# Editing a minibinder against a putative bacterial transposase

The target is a putative transposase from bacteria.

Target sequence: MAKRTRHATYNTNYHLVWCPKFRRPVLAGDVGKRLAELLPEYVRALDGEVIDLVVQPDHVHLFASFPPDLAISQIVYRLKGASARQLRKEFPHLKSRLPSLWTRSYYVGTAGNVSAATIQRYIDAQKGR

Starting binder sequence: EKVVRIYIFFDDDEDGLTDVPYWYDPNGPLPDEAQELFFKLMAVDDEAEETGNREILLKALKAFEEAMKRLGYKVEIEIFERKLQ

In silico complex, binder last:
Amino acid sequence: MAKRTRHATYNTNYHLVWCPKFRRPVLAGDVGKRLAELLPEYVRALDGEVIDLVVQPDHVHLFASFPPDLAISQIVYRLKGASARQLRKEFPHLKSRLPSLWTRSYYVGTAGNVSAATIQRYIDAQKGR
Amino acid sequence: EKVVRIYIFFDDDEDGLTDVPYWYDPNGPLPDEAQELFFKLMAVDDEAEETGNREILLKALKAFEEAMKRLGYKVEIEIFERKLQ
């Protein structure tokens, strides 16, 4: 029984959270709007799927699934790197006011033992903040 | 059992990797109060990196561990140093 096709294997659902450097609220307004456009593109380029994305002025919540063959550290490194390069290009104040756009750290949670409905309720509650 | 694992790297190789994974079982994603504790820890980690003052991060990790335990989490912290041997 081949359960190893990409559609038949278990993608991993991640809750990823990270902040701008020093938790500066630089994602308000046009920066945050642009980030919300960029991250789904980068997720798809990594063969992932956005479940939900919430951008707040001082942090990002990304709920996404990825194939199990990608290390989470590589996923985060590439998402942070690509978004930092593009946003600092488009918004020069992010380059002049910060030594880097993002914290070096991140939060990762897995949703493997949590129902999809529970994840959806959490996402809905975050949107109401 | 809700376990939070934190990995801290204190040398120059592979900049920017502090893993702060947690596991929800069966209660779902990180609640807001615990999430705020992570944001505070991340900000202190940035300051420690910029100033070279590791003591503020070690202090913040201890406070984080105590606060997370009050929220019902078991916290496991691993710190990696540059190879000294």

All structures and binding changes here are a computer model's predictions, not measurements.

## G16V, L30F and F39M

The binder's Gly16 grazes the target's Arg104, and its Leu30 rests on target Tyr107 and makes a backbone hydrogen bond to Tyr122. Its helical Phe39 packs against target Val17, Cys19, Arg23 and His59. Would G16V, L30F and F39M make it better?

Probably not; predicted binding is far worse. No reliable bound arrangement emerges, so the cause is unclear, and the starting design remains the parent sequence.

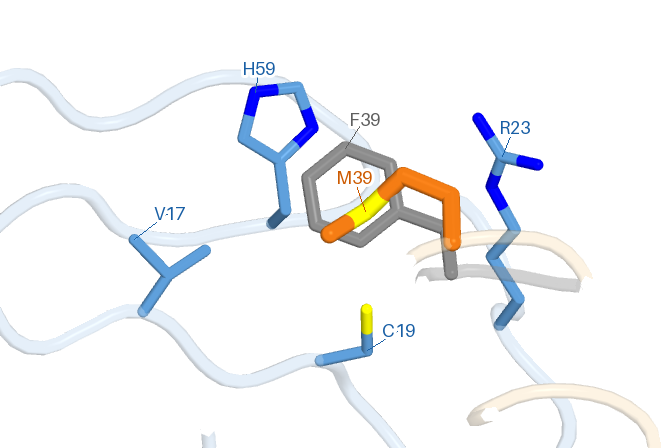
F39M, overlaid on the parent's pose near target Val17, Cys19, Arg23 and His59, with the old side chain gray, the new one orange and target residues blue. In every panel, a dashed line is a polar contact in that particular model; some don't hold up in repeat predictions, and the text doesn't count them.

## V20D, Q35I and D45M

The binder's loop residue Val20 touches target Tyr106. On its helix, Gln35 hydrogen-bonds to target His61 and Tyr122, and Asp45 forms a salt bridge with target Arg104. What would you anticipate from V20D, Q35I and D45M?

A predicted improvement, making this the parent sequence. Asp20 takes over the bridge to Arg104, Ile35 packs against His61, and Met45 only brushes target Ser105. The binder shifts, and its Trp23 gains a backbone bond with Tyr106. Relocating the negative charge may favor this strand pairing, though no edit is tested alone.

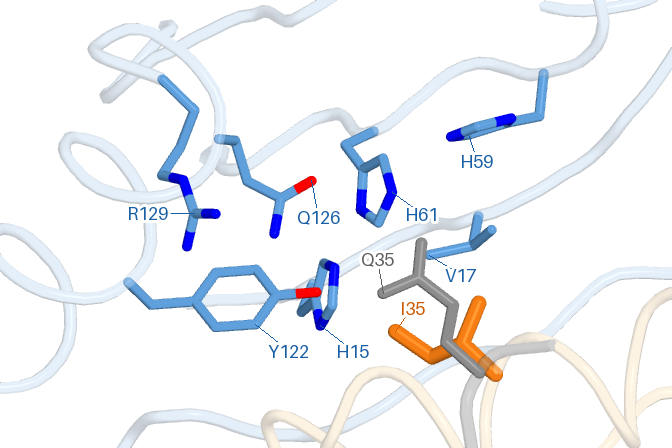
Q35I among target residues including Val17, His61 and Tyr122.

## L17K, Y24E and P26S

The backbones of binder Leu17 and Pro26 bond to target Arg104 and Thr110, respectively, while binder Tyr24 lies against target Val108 and Thr110. Do L17K, Y24E and P26S give a stronger or weaker binder?

A weaker one, by prediction. Lys17 has no lasting contact, Glu24 barely reaches Val108, and Ser26 loses the Thr110 bond. Replacing both rings may loosen the binder along the target's strand.

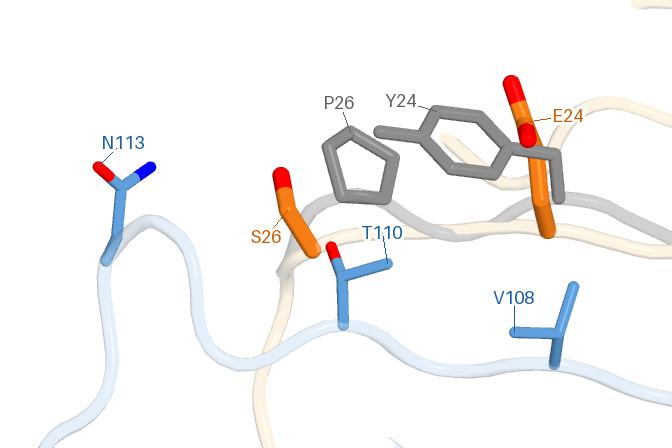
Y24E and P26S beside target Val108, Thr110 and Asn113.

## D20E, W23Y and P26Y

Binder Asp20 pairs with target Arg104, and binder Pro26 bonds to target Thr110. Between them, Trp23 covers target Ser105 through Tyr107 and pairs its backbone with Tyr106 and Val108. With D20E, W23Y and P26Y, does the binder hold on as well?

No, its predicted hold is far weaker, with no dependable pose. Glutamate keeps the charge, but disturbing this whole stretch at once may be too much.

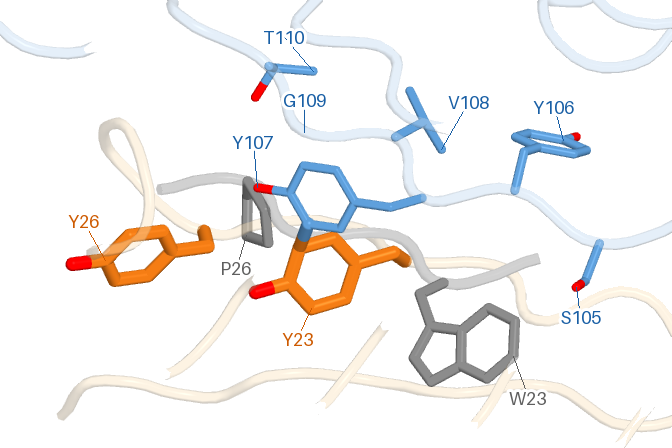
W23Y and P26Y along target Ser105 through Thr110.

## G28S and P29Q

In a binder loop, Gly28 lightly touches target Tyr107, Thr110 and Val114, and Pro29 nestles against target His15 and Tyr122. Do G28S and P29Q hurt binding?

Yes, badly, in the model. Ser28 gains a hydrogen bond to the Thr110 backbone, but Gln29 finds no stable partner. Proline's compact, rigid ring probably suits its aromatic neighbors better than a flexible polar chain does.

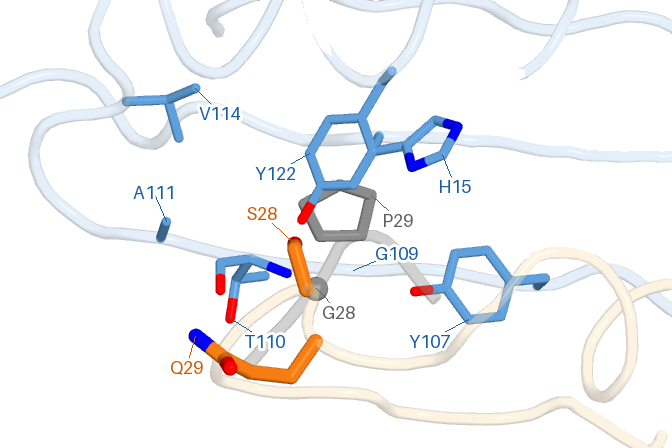
G28S and P29Q near target His15, Thr110 and Tyr122.

## D20S and P26R

Binder Asp20 supplies a salt bridge to target Arg104, and Pro26 a backbone bond to target Thr110. Would D20S and P26R improve things?

Probably not; the candidate is predicted to be much worse and has no credible docking position. Serine cannot make the salt bridge and arginine frees a constrained backbone, so either could be responsible.

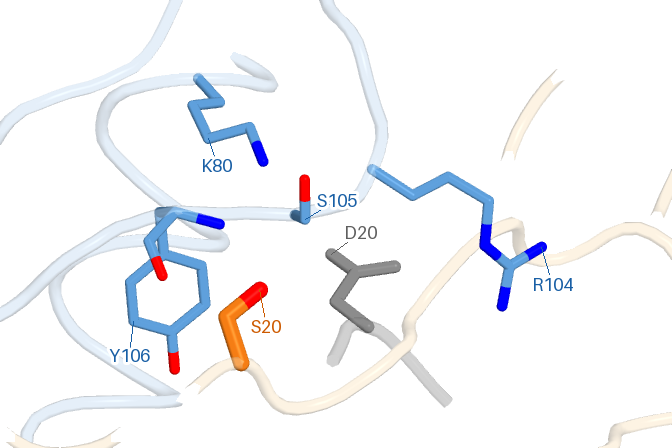
D20S, overlaid on the parent's pose near target Arg104, Ser105 and Tyr106.

## L17M, D20A and L30K

Binder Leu17 and Asp20 both engage target Arg104, through backbone and side chain respectively, while Leu30 leans on target Tyr107. What would you expect from L17M, D20A and L30K?

A steep predicted decline, with no trustworthy complex. Removing a charge partner for Arg104 and putting a charge at a hydrophobic contact are both plausible costs.

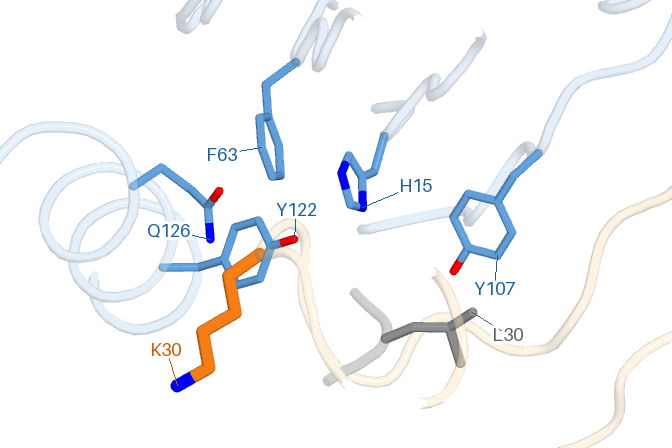
L30K, overlaid on the parent's pose near target His15, Phe63, Tyr107 and Tyr122.

## D20Y, E36D and D46S

Binder Asp20, Glu36 and Asp46 form salt bridges with target Arg104, Arg23 and Lys21, respectively. Asp46 also hydrogen-bonds to target Thr103 and the Phe22 backbone. Is the D20Y, E36D and D46S candidate stronger or weaker?

Far weaker in the prediction, and it cannot be placed with confidence. These target loops are positively charged, so stripping acids from the facing surface likely removes important attraction.

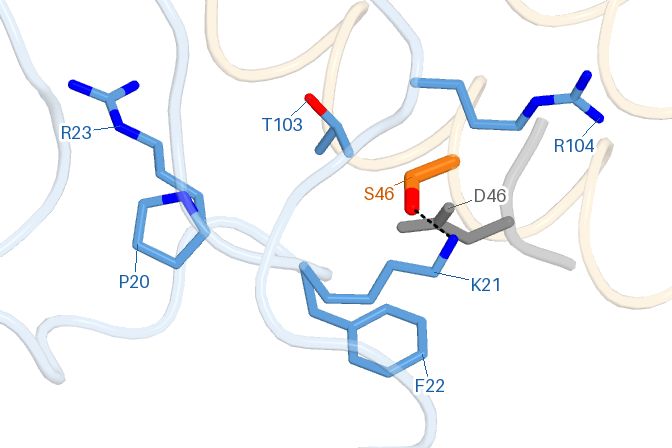
D46S beside target Lys21, Phe22 and Thr103.

## P26L, L30D and M42K

Binder Pro26 bonds to target Thr110, and Leu30 contacts target Tyr107. Met42, on the binder's helix, fits against target Cys19, Thr103, Ser105 and Tyr106. Does the grip survive P26L, L30D and M42K?

No, it is predicted to be much poorer, without a convincing bound structure. Charges at positions 30 and 42 may be costly to shield from water.

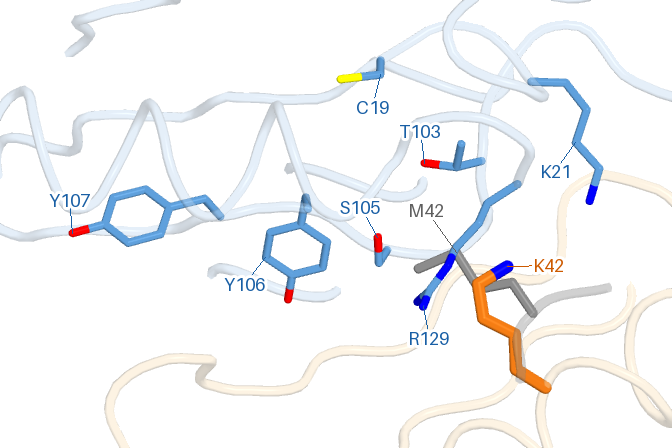
M42K near target Cys19, Thr103, Ser105 and Tyr106.

## W23L and K40Q

The binder's strand residue Trp23 spreads over target Ser105, Tyr106 and Tyr107, while its helical Lys40 has no consistent target contact. Do W23L and K40Q harm binding?

No, they are predicted to help, and both enter the parent sequence. Leu23 keeps the backbone bonds to target Tyr106 and Val108 and still touches Tyr107. Binder Tyr22 now reaches Val108, and Leu30 gains a backbone bond to Tyr107. The smaller side chain may let the strands settle together. Gln40 makes no steady contact, but losing a positive charge could also help.

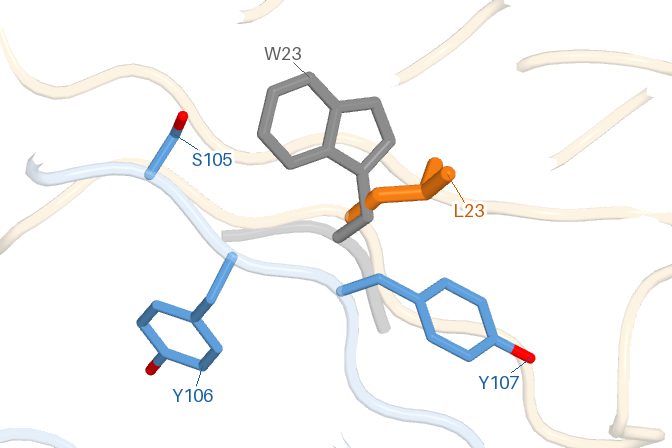
W23L beside target Ser105, Tyr106 and Tyr107.

## P21L, P26S and D32S

Binder Pro21 packs against target Arg104 and Ser105 and pairs its backbone with Tyr106. Binder Pro26 and Asp32 hydrogen-bond to target Thr110 and Gln126, respectively. Would P21L, P26S and D32S make a better binder?

Probably not; it looks worse in the model. Ser32 keeps the Gln126 bond, but Ser26 only skims Thr110. Leu21 no longer packs against Arg104, which also loses its salt bridge with binder Glu49. The prolines may hold the ends of the binder's strand in shape.

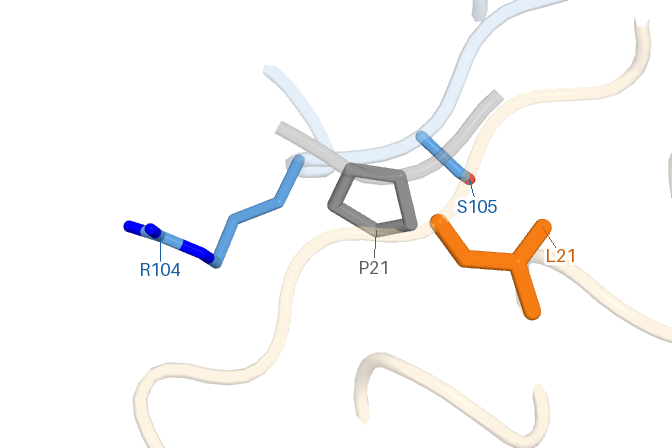
P21L next to target Arg104 and Ser105.

## Y22K and D32S

Binder Tyr22 lies across target Tyr106 and Val108, and Asp32 bonds to target Gln126. What outcome would you anticipate from Y22K and D32S?

A large drop in predicted binding. Lys22 touches Tyr106 but misses Val108, and Ser32 hardly reaches Gln126. A slender, charged lysine probably covers this hydrophobic patch less well than a ring.

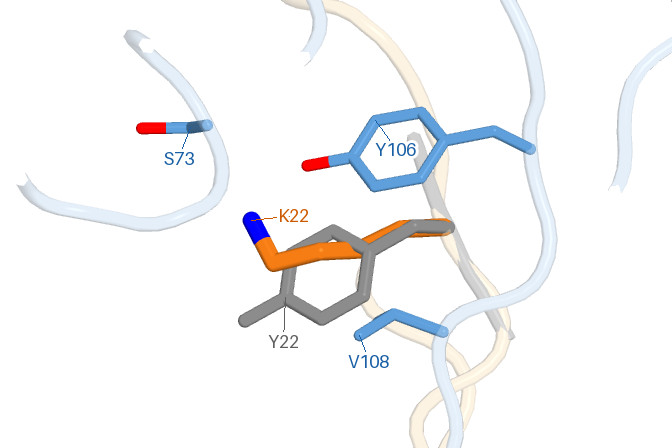
Y22K near target Ser73, Tyr106 and Val108.

## Y22K and P29S

Here the edits replace binder Tyr22, which covers target Tyr106 and Val108, and Pro29, which sits against target His15 and Tyr122. Do Y22K and P29S strengthen or weaken the binder?

They weaken it greatly, the model predicts. Lys22 again misses Val108, Ser29 has no lasting contact, and binder Leu30 comes away from target Tyr107. Each position has now featured in heavy losses with different partner edits, suggesting both rings matter.

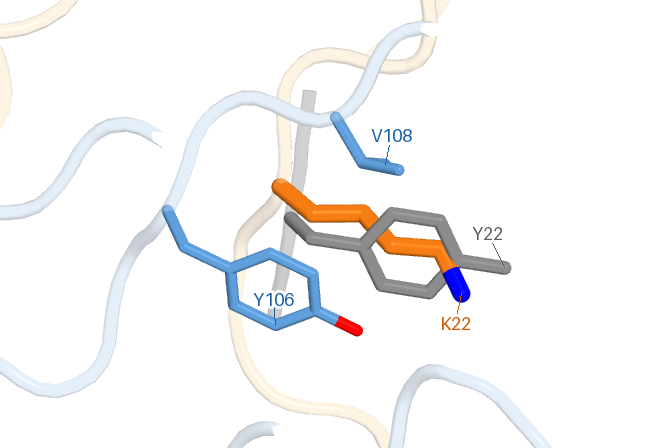
Y22K beside target Tyr106 and Val108.

## L30V, D32S and N53D

Binder Leu30 packs against and backbone-bonds to target Tyr107, Asp32 bonds to target Gln126, and Asn53 has no regular contact. After L30V, D32S and N53D, does the binder hold on as well?

No, its computed hold is weaker. Val30 keeps both interactions, Ser32 loses its bond, and Asp53 still has no partner. Valine may fill the space less fully, but the contacts do not settle the cause.

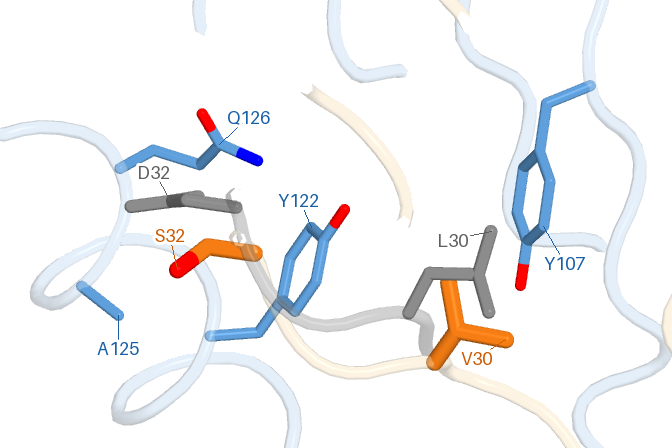
L30V and D32S near target Tyr107, Tyr122 and Gln126.

## P21R, D32G and F38E

Binder Pro21 meets target Arg104 through Tyr106, Asp32 bonds to target Gln126, and the helical Phe38 packs against target Tyr106 and Tyr107. Do P21R, D32G and F38E hurt binding?

Yes, severely by prediction, leaving no reliable pose. Arg21 might repel Arg104, while Glu38 would put a charge where aromatic rings met.

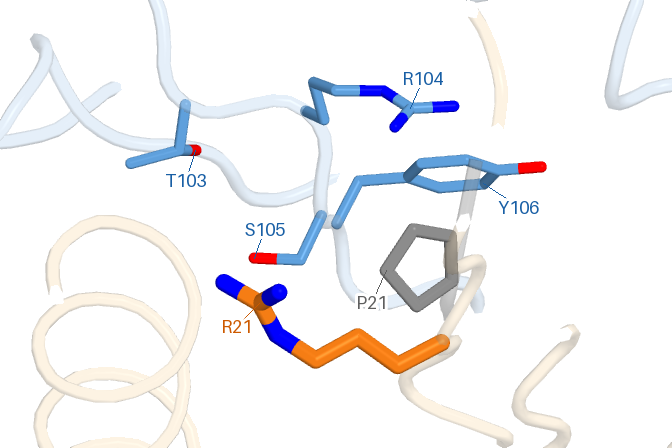
P21R, overlaid on the parent's pose beside target Thr103 through Tyr106.

## D32S, F39L and E47I

On the binder's helix, Asp32 bonds to target Gln126, Phe39 contacts target Val17, Cys19, Arg23 and His59, and Glu47 has no steady partner. Would D32S, F39L and E47I make the binder better?

Probably, yes; predicted binding improves, and this becomes the parent sequence. Leu39 keeps those contacts except Val17, and Ile47 gains packing against target Phe22, a plausible source of the benefit. Ser32 only brushes target Tyr122 and Gln126, so the Gln126 bond seems dispensable, and D32S alone may not explain the earlier declines.

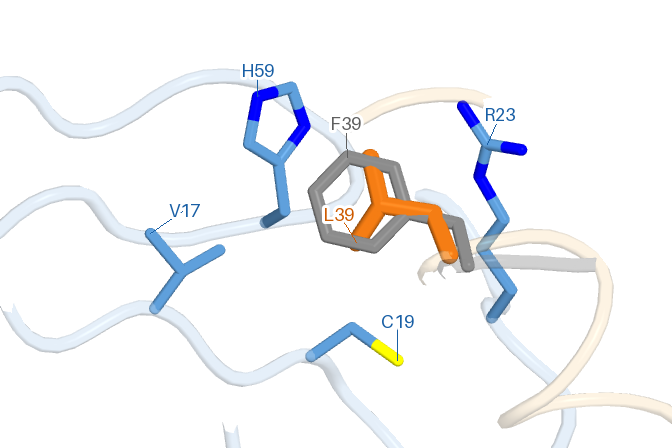
F39L among target Val17, Cys19, Arg23 and His59.

## L17K, L30V and E36D

Binder Leu17 now has no stable contact. Leu30 packs against target Tyr107 and backbone-bonds to it and Tyr122, while Glu36 pairs with target Arg23. What would you expect from L17K, L30V and E36D?

A predicted decline. Lys17 finds no partner, and Asp36 keeps the salt bridge. Val30 loses the Tyr107 bond, and binder Gly28 loses its backbone bond with target Thr110, hinting that the loop sits less well.

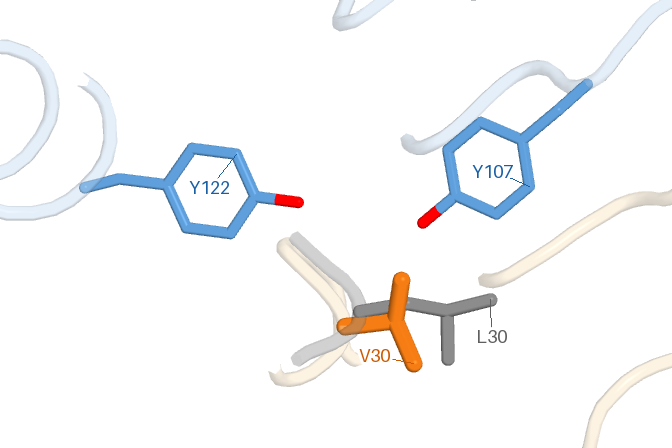
L30V beside target Tyr107 and Tyr122.

## The best design and what this target wants

The best design comes from the D32S, F39L and E47I candidate and also carries V20D, Q35I, D45M, W23L and K40Q. It is predicted to bind far better than the start, with a confidently modelled interface.

Final binder sequence: EKVVRIYIFFDDDEDGLTDDPYLYDPNGPLPSEAIELFLQLMAVMDIAEETGNREILLKALKAFEEAMKRLGYKVEIEIFERKLQ

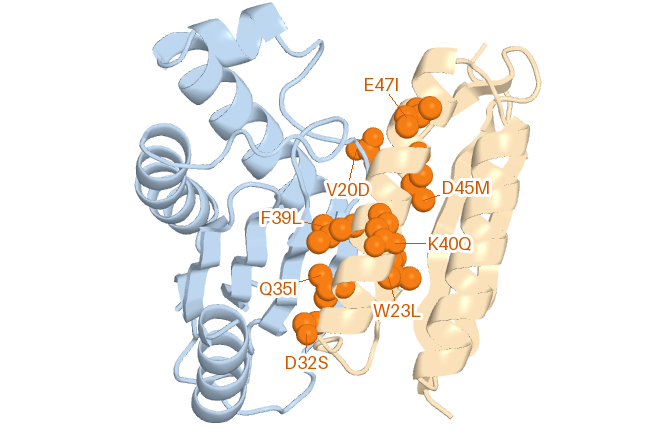
The final complex, with the target pale blue, the binder pale orange and side chains that differ from the start as orange spheres.

The predictions favor a binder whose backbone, from Pro21 to Gly28, pairs with the target's strand at Tyr106, Val108 and Thr110. They favor prolines at binder positions 21, 26 and 29, an aromatic ring at 22, and leucines at 23 and 30 against target Tyr107.

On the binder's helix, they favor hydrophobic Ile35, Phe38, Leu39 and Met42 over the target surface around Val17, Cys19, Tyr106 and Tyr107, with Ile47 against target Phe22. Acids belong opposite the target's positive loops: Asp20 and Glu49 at Arg104, Asp46 and Glu49 at Lys21, and Glu36 at Arg23.

Since edits always come in groups, these preferences are inferences. The predictions argue against replacing Asp20 or those prolines, removing the acid at 46, and placing charges at binder positions 22, 30, 38 or 42.